The binder covered a mostly loop-built surface on a bacterial thioredoxin family protein. A short helix and a neighbouring methionine-bearing loop formed one side of this site, while a cysteine-containing loop and a stretch beside a strand formed the other. Every structure and outcome described here was computed, so statements about binding are predictions rather than measurements.

The target sequence: MGLFEKKQENKAEVKAGNVLTIKVLGSGCKNCRMLLQNTRDAVSVMNLPAEIEYITDMQEIAKYGVMSMPALVVGEQVVSMGKVLKASEIQKLLNK

The starting design, a 63-residue minibinder with three helices: QNLEKFMKLSIEELELLLERHGRGLEDMARNGESEEGYSEEYYRDNYDFYKELAEALKKKLAQ

The two are predicted to dock like this:
Amino acid sequence: MGLFEKKQENKAEVKAGNVLTIKVLGSGCKNCRMLLQNTRDAVSVMNLPAEIEYITDMQEIAKYGVMSMPALVVGEQVVSMGKVLKASEIQKLLNK
Amino acid sequence: QNLEKFMKLSIEELELLLERHGRGLEDMARNGESEEGYSEEYYRDNYDFYKELAEALKKKLAQ
């Protein structure tokens, strides 16, 4: 949190068009939906300006090069695959 | 359950996904033996996904 002086001073990080993009890649299974819900919960608790997408189209998923699902993508980077992160774990990833 | 979605993929896309996710299963199995591995449930989900990809490829090759 030392990176944030005040919300107004840090608007550049969340300015229009540059809202944090979070993607959940999944086959539609129960664990994939659980990761999605945990991601929504984490973003809500943090009051983070983020767009969360749930992607199940395999042509789209293939572009990320993941080797297992569900997977979590923050910005353009795959940060987890093959497991269901808890909301608290996702919060830690998003606070980096 | 994903067979319809997989049948929309090309043979080349299916082969790429099979190679990629097969490697993922190998990594999961290796890590499980080291006690730092993935859960058995996550392995099973990914194994089922892999099998559906293989079935889709087999079906497309038979066309």

Changes were always made to the incumbent, the best design so far. The first design put leucine in place of Asn2, which grazed target Ser27, and tryptophan in place of Leu9, a loop residue lying against target Met58 and Gln59. The predicted loss was large, and no reliable binding arrangement emerged. The bulky indole may have crowded the target helix, although either change could have been responsible.

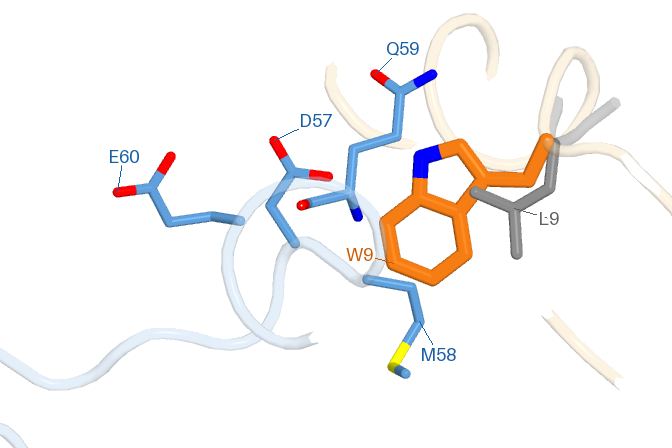
Tryptophan (orange) in place of Leu9 (gray), overlaid on the earlier complex near target Asp57 to Glu60 (blue). Here and below, any dashes link polar atoms that lie close in one sampled model; the text counts only contacts that most of the models share.

The second design had methionine in place of Tyr38, a loop residue resting on target Gly82. It ranked higher and became the incumbent. Methionine made no lasting contact with the target, so the contacts did not explain the gain.

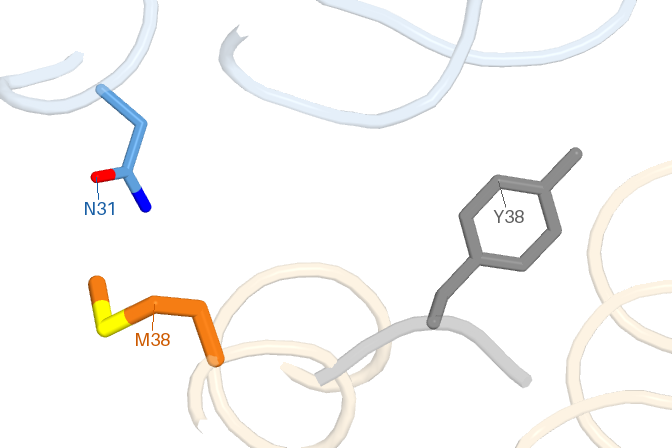
Methionine in place of Tyr38, with target Asn31.

Next came aspartate in place of Tyr42. From the third helix, this tyrosine lay against target Asn31, Lys83 and Val84 and hydrogen-bonded to the Val84 backbone. The design was expected to be a much weaker binder, and it could not be placed convincingly on the target. A short carboxylate probably gave up the ring's packing while being costly to withdraw from water.

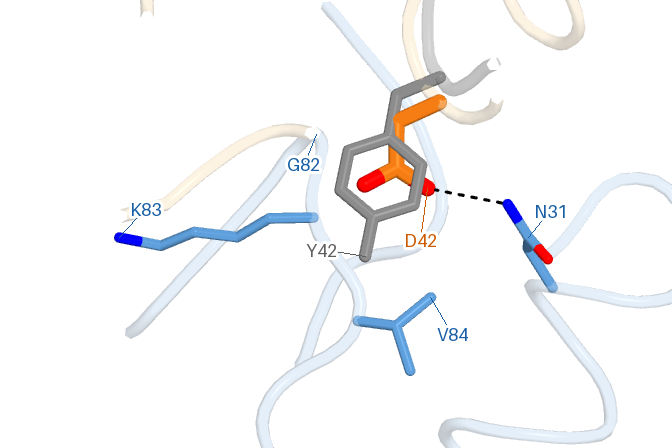
Aspartate in place of Tyr42, with target Asn31, Gly82, Lys83 and Val84.

Asparagine was then tried in place of Gln1, at the tip of the chain and free of stable target contacts. This design ranked far lower. Asparagine also stayed clear of the target, leaving no evident explanation at the interface.

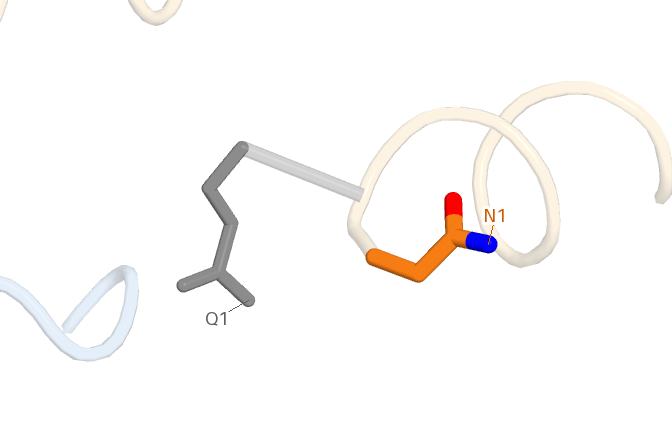
Asparagine in place of Gln1, with no target residue near enough to show.

The fifth design combined glutamine in place of Lys5, which had no regular partner on the target, with valine in place of Tyr42, beside target Asn31, Lys83 and Val84. A predicted gain made it the incumbent. From the first helix, Gln5 hydrogen-bonded to the backbone of target Thr56 and Met58 and packed against Asp57 and Met58. Val42 touched target Asn31 and Gly82. In the binder's nearby loop, Glu35 formed a salt bridge with target Lys83, and Gly37 made a backbone-to-backbone hydrogen bond with Val84. The smaller valine may have let this loop approach, but the credit could not be divided between the changes.

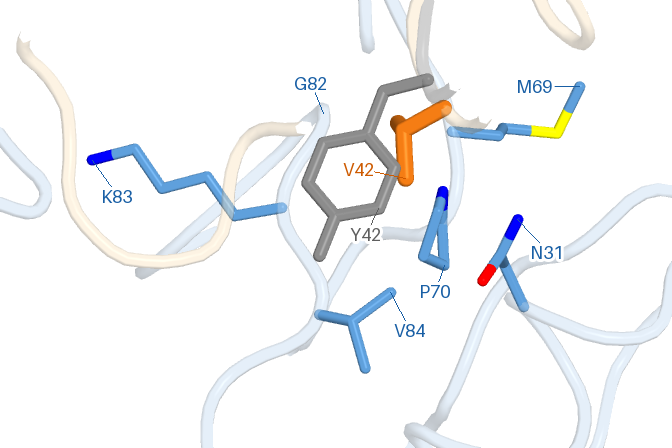
Valine in place of Tyr42, with target Asn31, Met69, Pro70 and Gly82 to Val84.

The following design put lysine in place of Arg23, which leaned from the second helix onto target Met67, and glutamate in place of Val42, against target Asn31 and Gly82. A large predicted loss followed, with no dependable model of the complex. The earlier aspartate result made the acid at position 42 the likelier cause, though the lysine may have contributed.

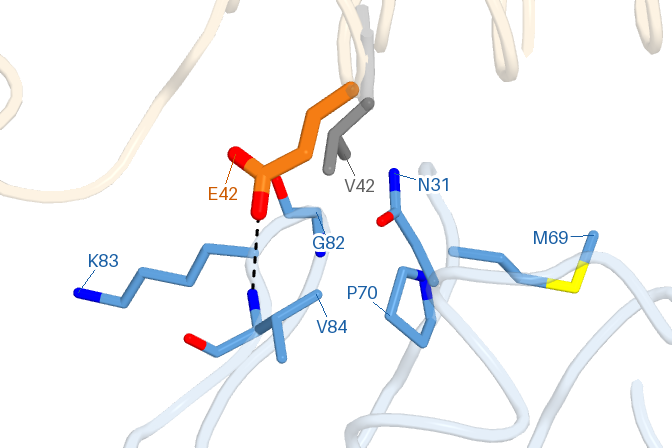
Glutamate in place of Val42, with target Asn31, Met69, Pro70 and Gly82 to Val84.

Isoleucine in place of Val42 altered the same contact with target Asn31 and Gly82. The ranking held about level, and valine stayed. Isoleucine additionally reached target Lys83 and Val84, suggesting that the site had room for a larger nonpolar group but gained little from it.

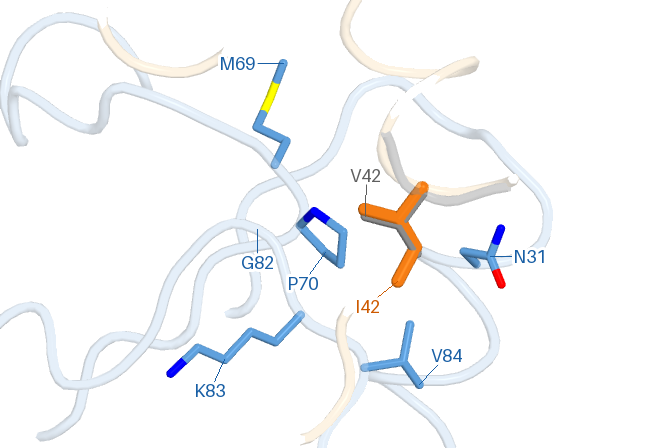
Isoleucine in place of Val42, with target Asn31, Met69, Pro70 and Gly82 to Val84.

The eighth design carried lysine in place of Glu36, a loop residue near the like-charged target Glu89, and histidine in place of Asn46, which touched target Ser68 and hydrogen-bonded to the Met69 backbone. It was expected to be a weaker binder and was set aside. Lys36 only brushed Glu89. His46 lay against Ser68 and Met69 without the hydrogen bond, and binder Val42 lost touch with Gly82. Losing the asparagine's bond was a plausible cause, since a rigid ring cannot always reproduce an amide's geometry, but neither change was tested alone.

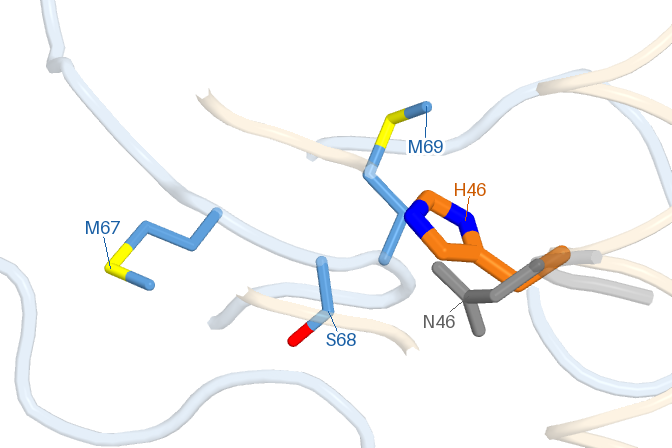
Histidine in place of Asn46, with target Met67, Ser68 and Met69.

Another pairing put lysine back in place of Gln5, the partner of the target Thr56 and Met58 backbone, and tryptophan in place of Leu17, which reached target Met58 from the second helix. The prediction was essentially unchanged, so the incumbent remained. Trp17 spread across target Met58, Ile61 and Ala62, while Lys5 made no stable contact. Binder Leu9 also left Gln59, and His21 lost its hydrogen bond to the Met67 backbone. Added nonpolar packing may have offset these losses.

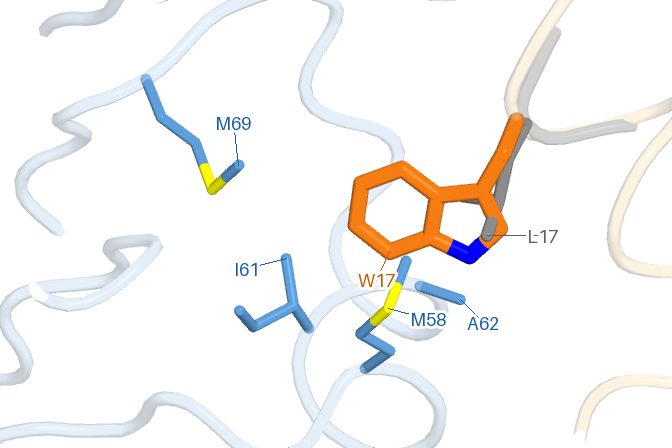
Tryptophan in place of Leu17, with target Met58, Ile61, Ala62 and Met69.

The tenth design had tyrosine in place of Arg23, against target Met67, and glutamate in place of Asp45, which touched target Cys29 and hydrogen-bonded to Asn31. It ranked alongside the incumbent without displacing it. Tyr23 still met Met67, and Glu45 kept the aspartate's interactions while also packing on Asn31. Both replacements apparently did the work of the originals.

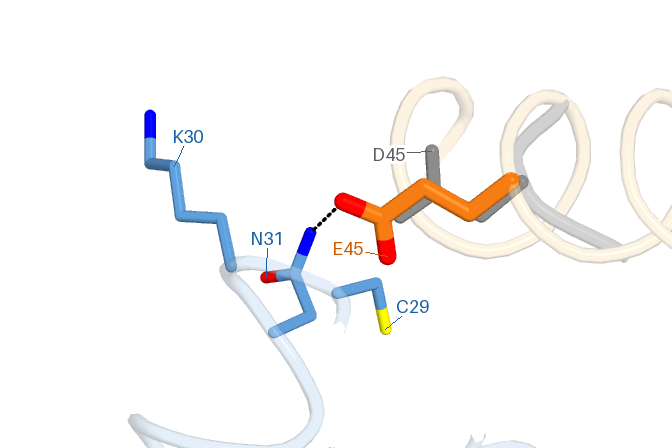
Glutamate in place of Asp45, with target Cys29, Lys30 and Asn31.

Asparagine was next put in place of Glu36, the acid near target Glu89. There was no clear predicted gain or loss, and the change was not kept. Asn36 had no lasting target contact, and both the Glu35 salt bridge to target Lys83 and the Gly37 bond to Val84 disappeared. Relief of charge repulsion may have been cancelled by a looser loop.

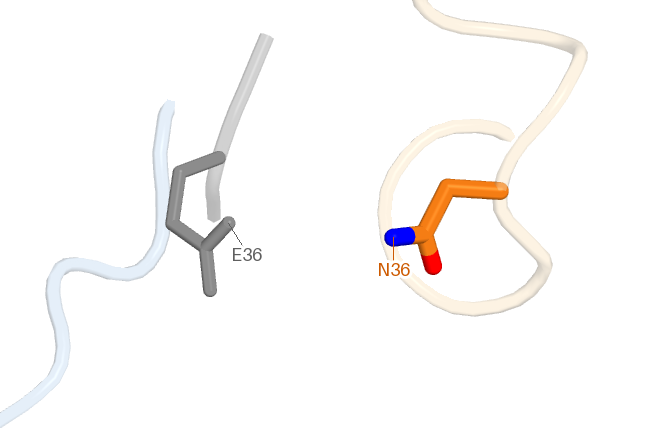
Asparagine in place of Glu36, with no target residue within the view.

The twelfth design put valine in place of Glu13, a second-helix residue that had hydrogen-bonded to target Gln59 at the start but only skimmed it in the incumbent. The design ranked far lower. Val13 held no contact, and the binder shifted: Gln5 and Phe6 came off target Met58, while Leu17 met Met67, and His21 and Met38 met Ser68. Valine lacks glutamate's polar tip and is less comfortable in a helix, either of which could have unsettled this end of the interface.

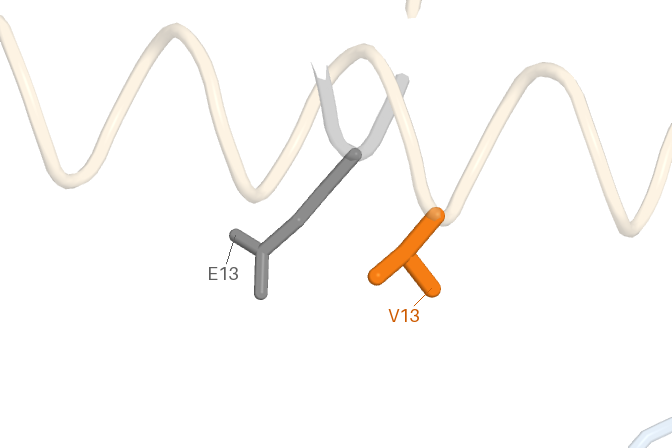
Valine in place of Glu13, with no target residue close enough to appear.

Tyrosine was then introduced both in place of Leu9, against target Gln59, and in place of Asp27, a second-helix residue in faint contact with target Met67. The ranking hardly moved, and the incumbent stood. Tyr9 packed on target Met58 and Gln59 and hydrogen-bonded to their backbone, whereas Tyr27 found no steady partner. Binder Met38 reached Lys83, but Gln5 lost its packing on Met58, so contacts may simply have been traded.

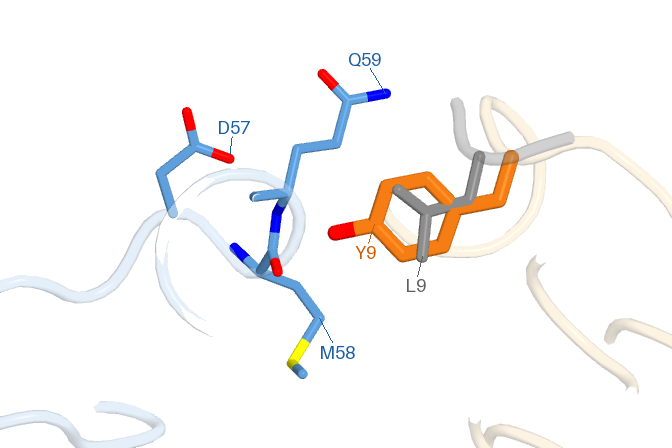
Tyrosine in place of Leu9, with target Asp57, Met58 and Gln59.

The fourteenth design had methionine in place of Leu9, beside target Gln59, and proline in place of Glu36, near target Glu89. Expected to be a stronger binder, it became the incumbent. Met9 preserved the Gln59 contact, and Pro36 lightly touched target Lys83, Leu85 and Glu89. Proline removed the like charge and, unlike asparagine, may have stiffened the loop, although its contribution was not separated from the methionine's.

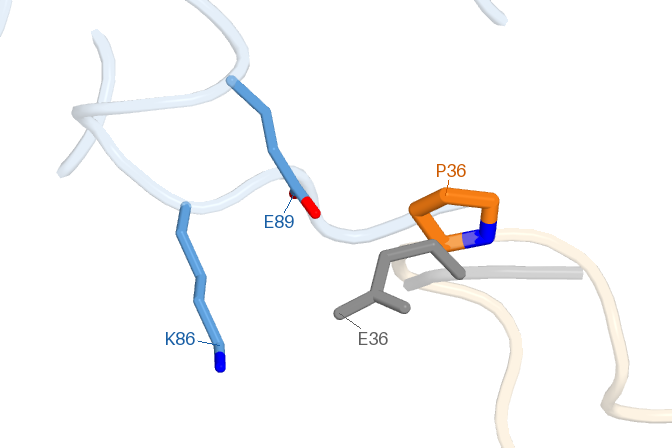
Proline in place of Glu36, with target Lys86 and Glu89.

Leucine was tried in place of Arg20, which hydrogen-bonded to the target Ala62 backbone and lay along Gly65, Val66 and Met67. The design ranked about equally, and arginine was retained. Leu20 kept only the packing on Gly65 and Met67. Elsewhere, binder Met9 gained target Met58 and His21 gained Ser68 and Met69, while Asp45 left Cys29. The new packing perhaps compensated for the missing hydrogen bond.

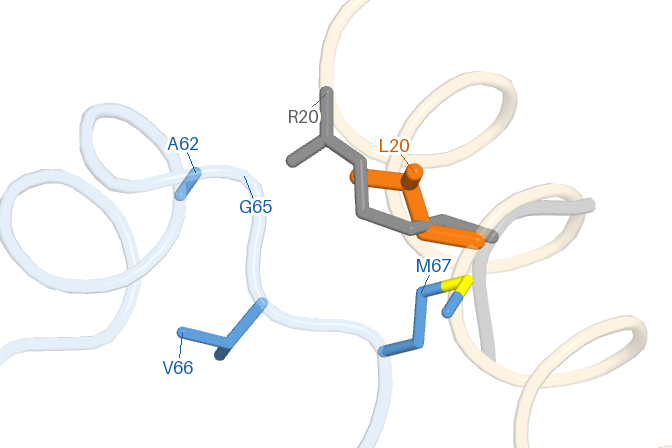
Leucine in place of Arg20, with target Ala62, Gly65, Val66 and Met67.

Tyrosine in place of Asp27, at the fringe of target Met67, was then tested alone. It brought a predicted gain and was kept. Tyr27 again made no stable target contact, so any benefit was presumably indirect, perhaps from removing an aspartate, a poor helix former. Its earlier neutral showing had come in a different background, together with Tyr9.

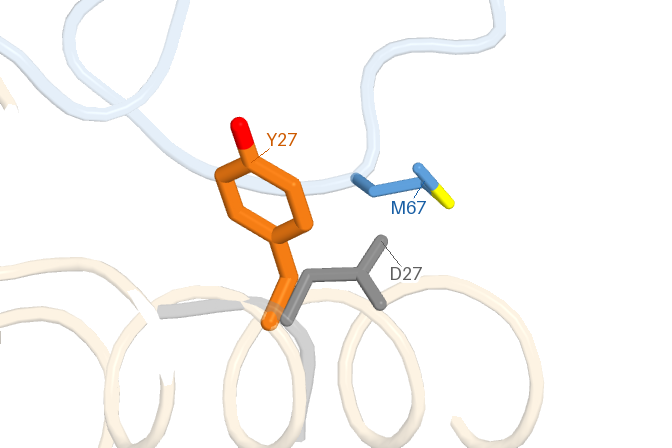
Tyrosine in place of Asp27, with target Met67.

This was the best design overall: QNLEQFMKMSIEELELLLERHGRGLEYMARNGESEPGMSEEVYRDNYDFYKELAEALKKKLAQ

It carried Gln5, Met9, Tyr27, Pro36, Met38 and Val42, ranked far higher than the starting design, and had a confidently predicted interface.

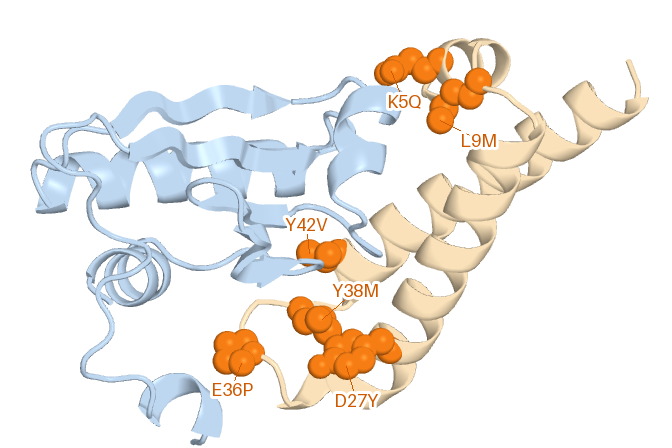
The final complex, with the target pale blue, the binder pale orange and the changed side chains as orange spheres.

Taken together, the predictions favored nonpolar packing on the target's methionines, combined with hydrogen bonds to its exposed backbone. Binder Phe6 and Phe49 covered target Met58, with Phe49 also reaching Met69, while Met9 and Leu17 lay on Gln59 and Ala62. Polar side chains at Gln5, Arg20, His21 and Asn46 engaged the backbone, although the bonds from the first three could be traded for packing. Position 13 favored glutamate, facing target Gln59, and either acid served at position 45, facing Asn31.

Across the site, the predictions favored an uncharged, hydrophobic residue at position 42, with valine sufficient. The best design also held its loop against target Lys83 and Val84 through Glu35 and Gly37, with proline at 36. Choices to avoid were an acid at 42, valine at 13, asparagine at 1 and, less certainly because they came with other changes, tryptophan at 9 and histidine at 46. Methionine at 38 and tyrosine at 27 were favored without adding direct contacts when introduced, so residues at the margins of the interface also deserved attention.